Engineer: The target is a Spore coat protein U domain-containing protein from Pseudomonadota.

Target sequence: MGGSRRAVPSIHKIASLAALMLACALPRPAFAQLAQLSDLSDVSFGTIVNVTSDVSQSQTVCAYSNALFSNYTVRATGSGAGGAFTLASGAATLAYEVQWNSAANQSGGTQLTAGVSQSGFISQGVTPGCTLGLTRSGSMTVILRAAALSAAQAGSYSGTLTLMISPN

Starting minibinder: MKDVEAMSIEEIEAEMRRLAGDGNVKLLPEPPEEPDGPNLIPPRIYYLVSMGSDEPDSDEMFDYFTDLRAELERRRAQ

Co-folded model of the target and the binder:
Amino acid sequence: MGGSRRAVPSIHKIASLAALMLACALPRPAFAQLAQLSDLSDVSFGTIVNVTSDVSQSQTVCAYSNALFSNYTVRATGSGAGGAFTLASGAATLAYEVQWNSAANQSGGTQLTAGVSQSGFISQGVTPGCTLGLTRSGSMTVILRAAALSAAQAGSYSGTLTLMISPN
Amino acid sequence: MKDVEAMSIEEIEAEMRRLAGDGNVKLLPEPPEEPDGPNLIPPRIYYLVSMGSDEPDSDEMFDYFTDLRAELERRRAQ
Repeated sequence: MGGSRRAVPSIHKIASLAALMLACALPRPAFAQLAQLSDLSDVSFGTIVNVTSDVSQSQTVCAYSNALFSNYTVRATGSGAGGAFTLASGAATLAYEVQWNSAANQSGGTQLTAGVSQSGFISQGVTPGCTLGLTRSGSMTVILRAAALSAAQAGSYSGTLTLMISPN
Repeated sequence: MKDVEAMSIEEIEAEMRRLAGDGNVKLLPEPPEEPDGPNLIPPRIYYLVSMGSDEPDSDEMFDYFTDLRAELERRRAQ
């Protein structure tokens, strides 16, 4: 494959390079800001025997935002009536609270209101999913208050909490 | 956004996974375990996690996702 074959690979390389250059020169849509929430686990309180004290469960999560100044907003809703933060056992309900902290390893933070967007959080994470062994960012705390526990009927209560973060 | 009432259970699950990303959410809660003692308090809170959206109206996406979840739960309670 003498000079003709070299000319053919040069033509092939030029066509491949032109296709690559054209792909690089194509306008890309403006990249939308991204917020990503990951590393959450189900919350389980087990059987609660002492209903005279608040009970809470906290977890460190990964909250990432590439918005300007790493800002993000959190919105949460429960599975109770109108999206309320209530657990259910048949017709019986048990209210809970959700608090969000933009720092890892916290056992409390800003109180969330069901269905209401809460802004002002700043992501301390540097990558989506907190990959590369970097600092996790964000904490979620679910609280069962003594008043709610002591007023609750006996039963197995469950519910669903839906969370979303936005880069705004 | 799709008409949720026209979707099958499988379509609802797939759409919820698409919106949340497969690695970032449990789509269905674990069933409660039977307690071995007093039955006053549930063992867990179930939750679905959705990623932030790059859509122009994240409130609309949140409502859509919540509608998908509510319809899925309604059908599975039947």

Analyst: All structures and binding outcomes here are computed predictions, not measurements.

Engineer: The first step is E30K with S50V. Binder loop residue E30 sits near the like-charged target D42, and strand residue S50 makes a backbone hydrogen bond with target L163. Does this help or harm binding?

Analyst: Neither, really, as predicted, so the starting design remains the parent. K30 finds no steady partner, while V50 keeps the bond and meets target M164. Relieving the charge clash seems to count for little.

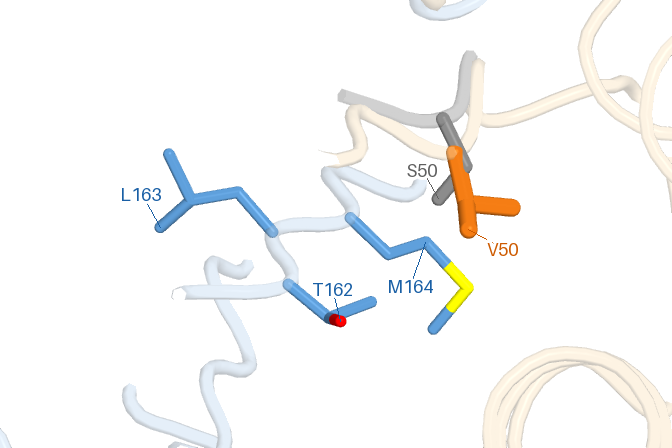
S50V, with the old side chain gray, the new one orange, and target T162, L163 and M164 blue. In every panel, a dashed line is a polar contact in that particular model; the discussion ignores those that don't recur across predictions.

Engineer: Do K26E and F62P give better affinity than the parent? Binder loop residue K26 grazes target D42, and helix residue F62 rests against target R75, A76, T77, T162 and M164.

Analyst: No, predicted affinity is far poorer, with no reliable pose. Proline removes the aromatic ring and may distort the helix, though K26E could share the blame.

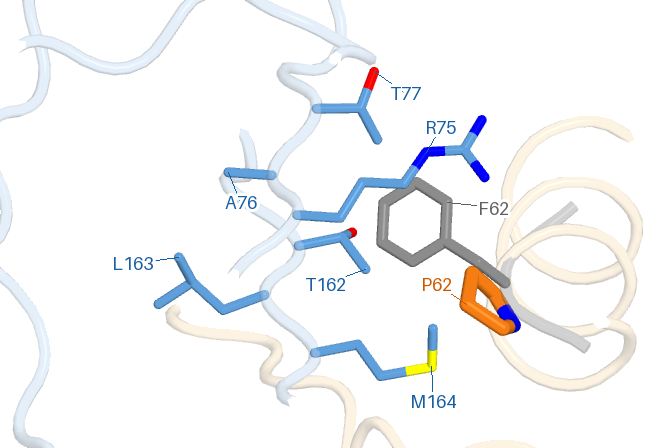
F62P laid onto the parent's pose, beside target R75, T77, T162 and M164.

Engineer: Would D54N compromise the hold? This binder loop residue only brushes target A32 and Q33.

Analyst: Unlikely; the modelled hold stays the same. N54 lightly touches target Q33 and P167, and binder R44 gains a backbone bond to target G159. The charge at this fringe appears dispensable.

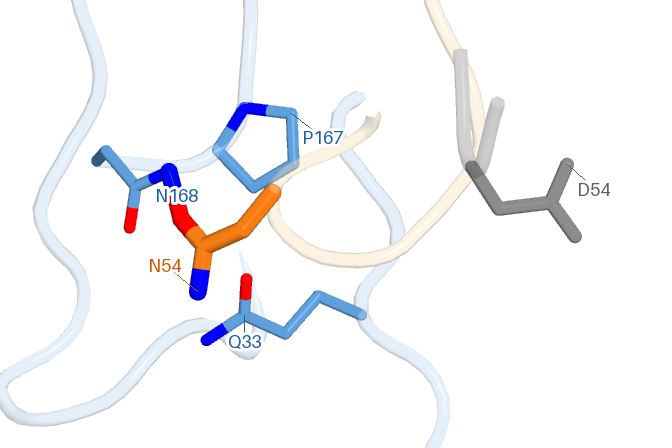
D54N near target Q33 and P167, with the parent laid onto the new pose.

Engineer: Binder helix residues R69 and E73 hydrogen-bond to target T162 and T160, respectively. Does R69I with E73S help or harm?

Analyst: It harms predicted binding, and the pose becomes uncertain. Long polar side chains may be needed to reach those threonines, but the two changes can't be separated.

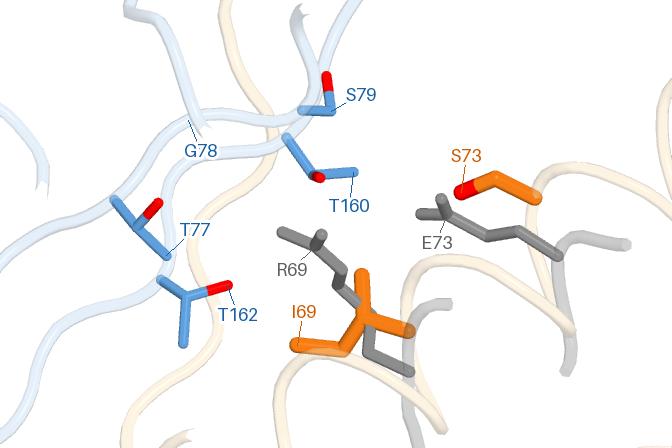
R69I and E73S beside target S79, T160 and T162.

Engineer: Binder strand residue I45 pairs its backbone with target V43 and nestles among target V43, L87, Y96 and V142. Does I45L improve affinity?

Analyst: No, computed affinity is about equal. The pose shifts, putting L45 against target T160 and binder S58 against target M164. The contacts don't explain why leaving the pocket costs so little.

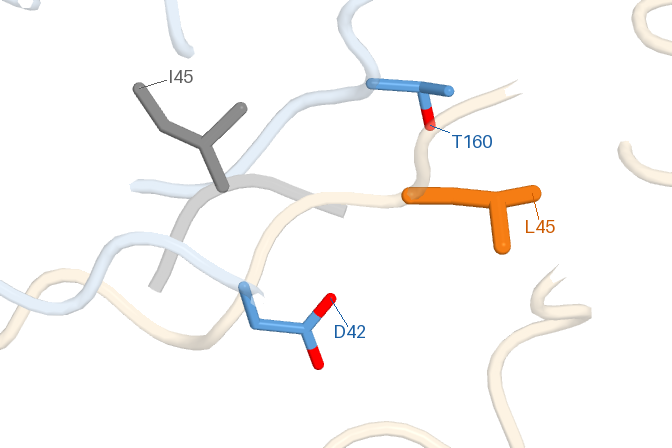
I45L near target D42 and T160, with the parent laid onto the new pose.

Engineer: Would N24Q with F62L loosen the hold? Binder loop residue N24 skims target Q36, L37 and S38, while F62 covers the patch around target T77.

Analyst: Yes, the predicted hold is weaker, with no dependable placement. Leucine suits helices, so the missing ring is a plausible cause, although N24Q isn't ruled out.

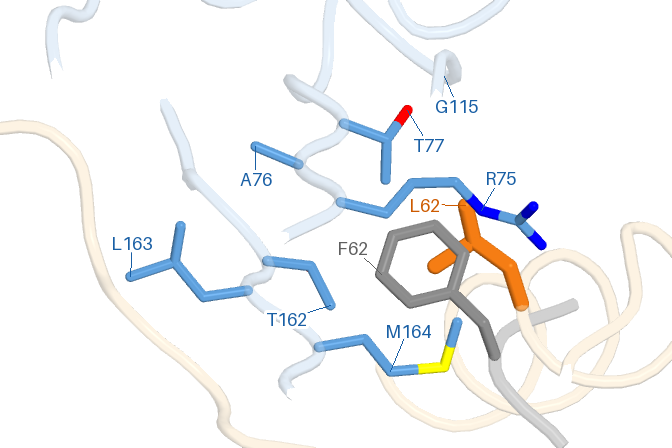
F62L beside target R75, T77, T162 and M164.

Engineer: Binder strand residue Y47 lies against target L40, S41 and D42, hydrogen-bonding to the backbone of the first two. Is Y47F a help or a harm?

Analyst: Neither, in the prediction. Lacking the hydroxyl, F47 only grazes target S41 and L163, suggesting that tyrosine's bonds add little overall.

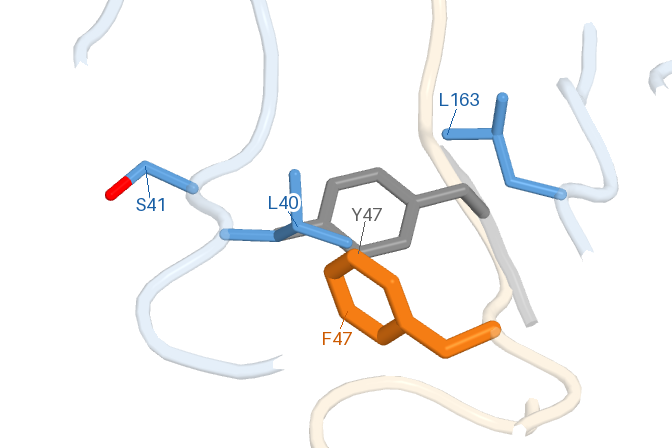
Y47F near target L40, S41 and L163, with the parent laid onto the new pose.

Engineer: Do N39W and L40K raise affinity? In this binder loop, N39 brushes target A154 and G155, and L40 leans on target A152 and A154.

Analyst: No, expected affinity is about equal. W39 settles against target I48, A154 and Y157, and K40 bonds with target Y157 through the backbone. Binder F62 loses contact with target T162, perhaps offsetting those gains.

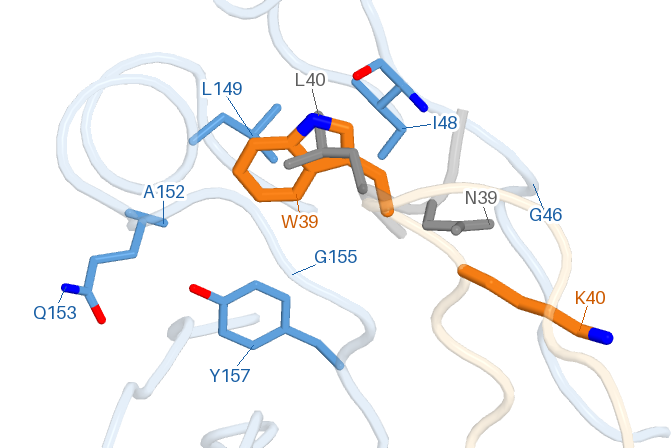
N39W and L40K near target I48, A152 and Y157, with the parent laid onto the new pose.

Engineer: Would P43Y with L48N compromise the grip? On the binder strand, P43's backbone bonds to target S44, and L48's to target L161 and L163.

Analyst: Probably not; the predicted grip is similar. Y43 skims target D42 and V43, and N48 meets target M164 but loses the backbone pairing. Why that loss is tolerated is unclear.

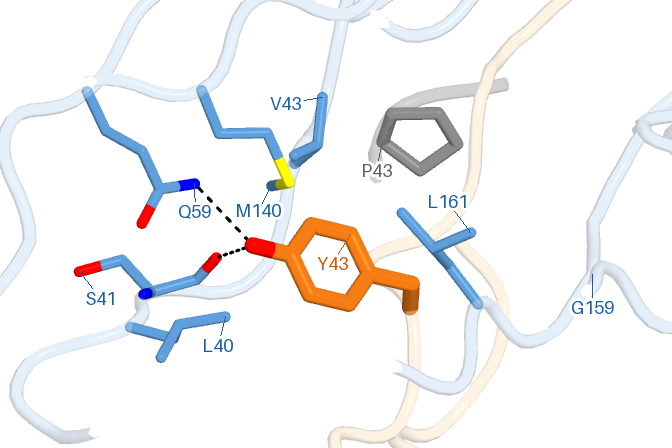
P43Y near target S41, V43 and L161, with the parent laid onto the new pose.

Engineer: Does R44L with Y47N help or harm? Binder strand residue R44 rests on target S44, and Y47 lies along target L40 to D42.

Analyst: Neither, as modelled. Both replacements make only glancing contacts, L44 around target S44 and N47 with target D42 and L161. Neither original side chain seems essential.

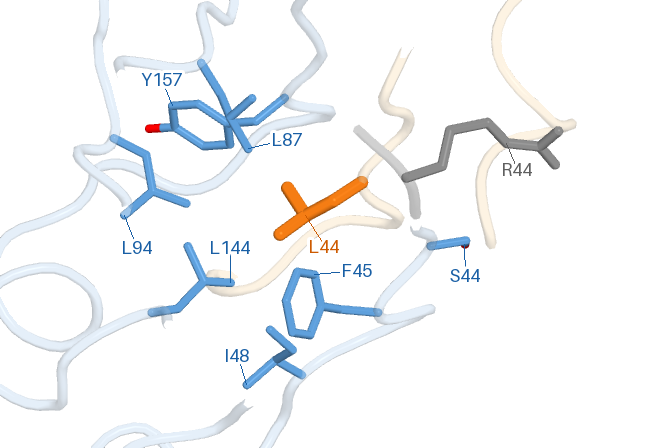
R44L beside target S44, L87 and Y157.

Engineer: Does P43Y alone, at the binder residue bonded to target S44, beat the parent's affinity?

Analyst: No, predicted affinity is about equal, so the parent is still the starting design. Y43 brushes target D42, V43, S44 and S158, its larger ring apparently finding no snug seat.

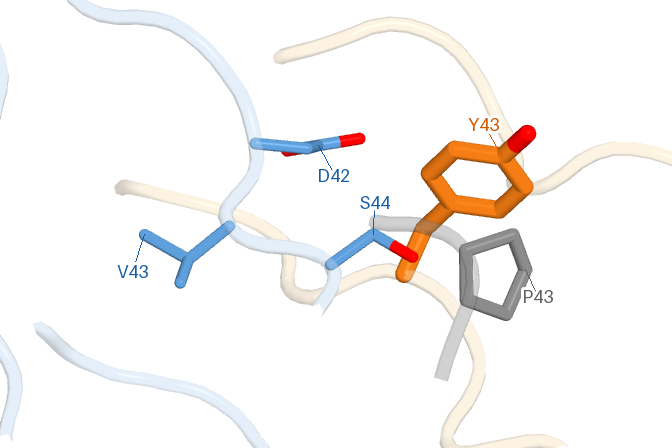
P43Y near target D42, V43 and S44, with the parent laid onto the new pose.

Engineer: Would S50M weaken the hold? That binder serine pairs its backbone with target L163.

Analyst: Unlikely; the hold is predicted to tighten, and this becomes the parent. M50 makes backbone bonds with target L163 and I165. Binder P43 gains contact with target F45 and L144, and binder R44 pairs with target Y157, though binder G52 loses its bond to target A35. Methionine may seat the strand better. Valine, alongside E30K, brought no gain, so being hydrophobic may not suffice.

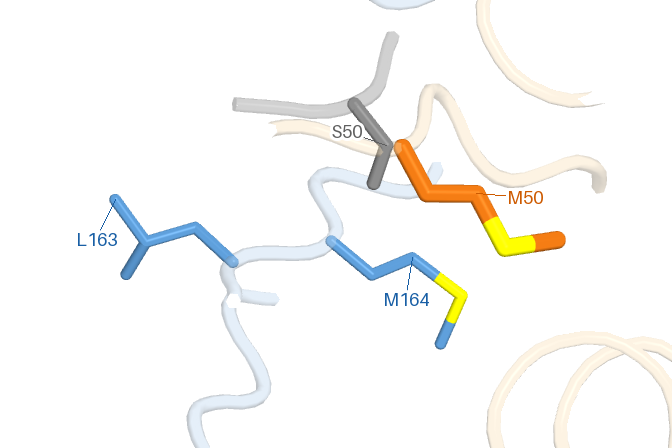
S50M beside target L163 and M164.

Engineer: Does Y47I with M51Q help or harm? Binder Y47 still lies along target L40 to D42, bonded to the L40 backbone, and binder loop residue M51 touches target Q36.

Analyst: It helps predicted binding, and both changes carry forward. I47 fits against target L40, S41 and L161, with a backbone bond to target D42. Q51 keeps the Q36 contact and hydrogen-bonds to the backbone of target L37. Isoleucine's preference for strands and glutamine's amide could each contribute.

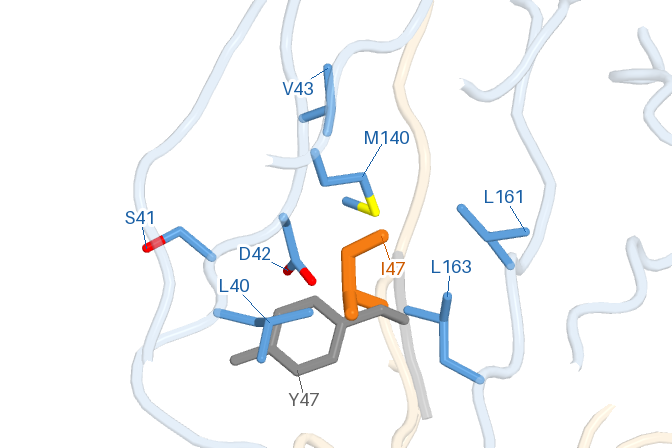
Y47I among target L40, S41, D42 and L161.

Engineer: Do G52I and F62V improve affinity? Binder loop residue G52 pairs with the backbone of target I165, and F62 spans target R75 to T77 and T162 to M164.

Analyst: No, computed affinity is far poorer, and no trustworthy pose emerges. Valine probably can't cover the ring's patch, and isoleucine may crowd a spot suited to glycine. Either could be responsible.

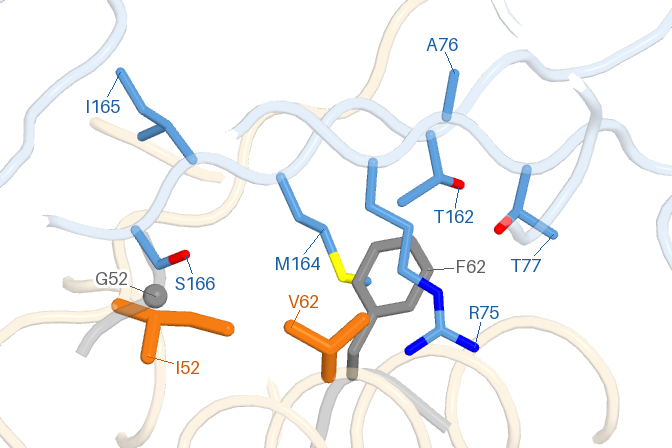
F62V and G52I beside target R75, T77, M164 and I165.

Engineer: Would E34G with I45M compromise the hold? Binder loop residue E34 grazes target S156, and I45 occupies the pocket of target L87, Y96, V142 and L161.

Analyst: Unlikely; the modelled hold is much the same. G34 has no lasting contact, while M45 keeps the pocket and its backbone bond to target V43. The pocket seems to accept different hydrophobic shapes.

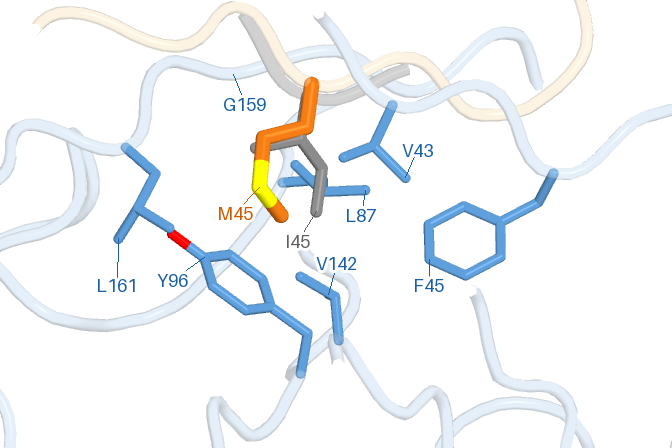
I45M among target V43, L87, Y96, V142 and L161.

Engineer: On this parent, does I45L help or harm in that same pocket?

Analyst: Neither, by prediction, so the parent stands. This time L45 stays in the pocket and also reaches target G159 and T160. Binder I41 loses its backbone bond to target I48, possibly cancelling any benefit.

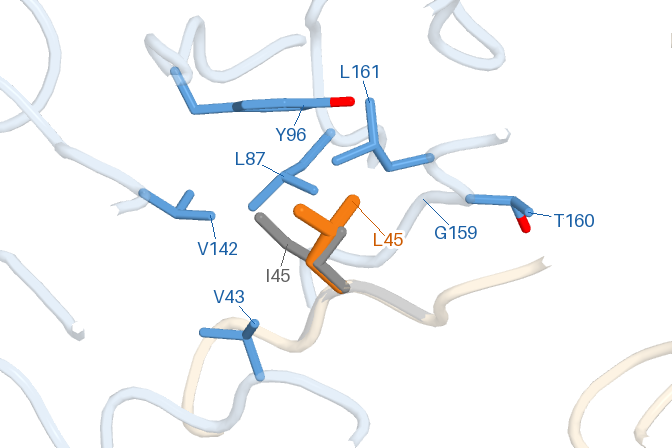
I45L among target L87, Y96, V142, G159 and T160.

Engineer: Does P42A together with I45L give better affinity? Binder strand residue P42 rests on target S156, and I45 fills the pocket by target Y96.

Analyst: Yes, predicted affinity is better, and both join the parent. A42 makes backbone bonds with target G155 and Y157, L45 sits as in the previous step, and binder P32 and E33 gain target contacts. Alanine has the backbone NH that proline lacks, which may extend strand pairing. Since I45L alone was neutral, P42A seems to make the difference, at least with leucine present.

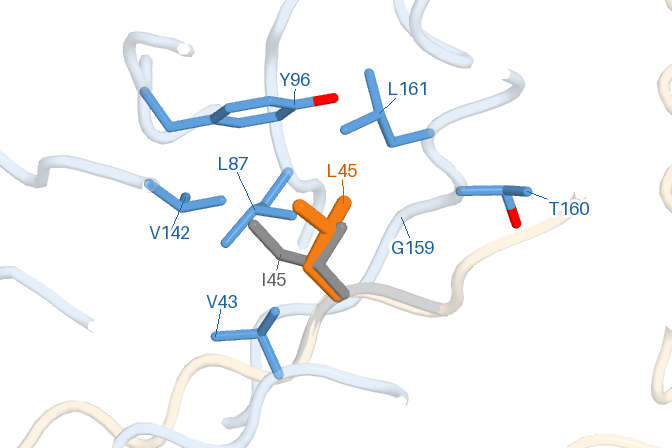
I45L beside target V43, L87, Y96 and L161.

Engineer: Would E33R loosen the hold? Binder loop residue E33 hydrogen-bonds to target S44 and the backbone of target G46, and its own backbone bonds to target S156.

Analyst: Unlikely; the predicted hold stays about the same, and the parent is kept. R33 retains only the S156 bond, so glutamate's side-chain bonds appear to contribute little.

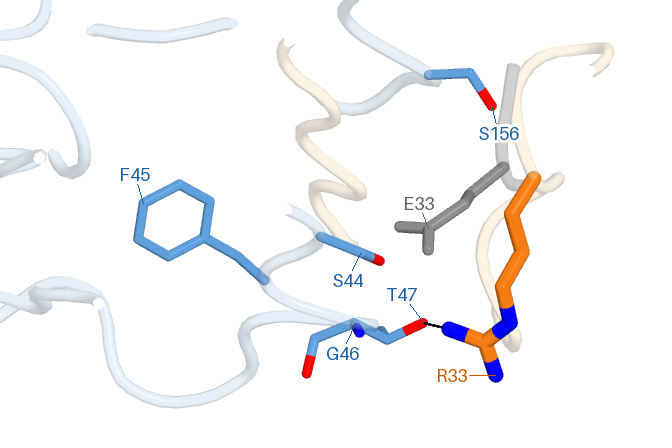
E33R beside target S44, G46 and S156.

Engineer: Which design is best overall?

Analyst: The one carrying P42A, I45L, Y47I, S50M and M51Q. It is predicted to bind far better than the start, with a confidently modelled interface.

Its sequence: MKDVEAMSIEEIEAEMRRLAGDGNVKLLPEPPEEPDGPNLIAPRLYILVMQGSDEPDSDEMFDYFTDLRAELERRRAQ

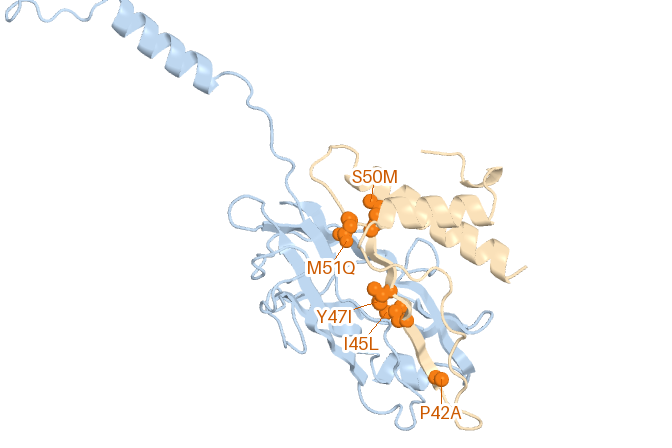
The final complex, with the target pale blue, the binder pale orange and side chains that differ from the start as orange spheres.

Engineer: What does this target want from a binder?

Analyst: The predictions favor a binder strand, roughly positions 41 to 50, that pairs with target G155 to L163 on one side and target V43, F45 and I48 on the other. On the binder, they favor an available backbone NH at 42, a hydrophobic side chain at 45 for the pocket, methionine at 50, and isoleucine at 47 together with glutamine at 51.

On the binder helix, they favor keeping aromatic F62 over target R75 to T77 and T162 to M164, and long polar residues at 69 and 73 near target T160. Binder D59 and D63 form salt bridges with target R75, though no step tests them.

They argue against replacing F62 with proline or a smaller aliphatic residue, removing R69 and E73 together, and possibly adding bulk at G52. Each of those warnings rests on paired changes.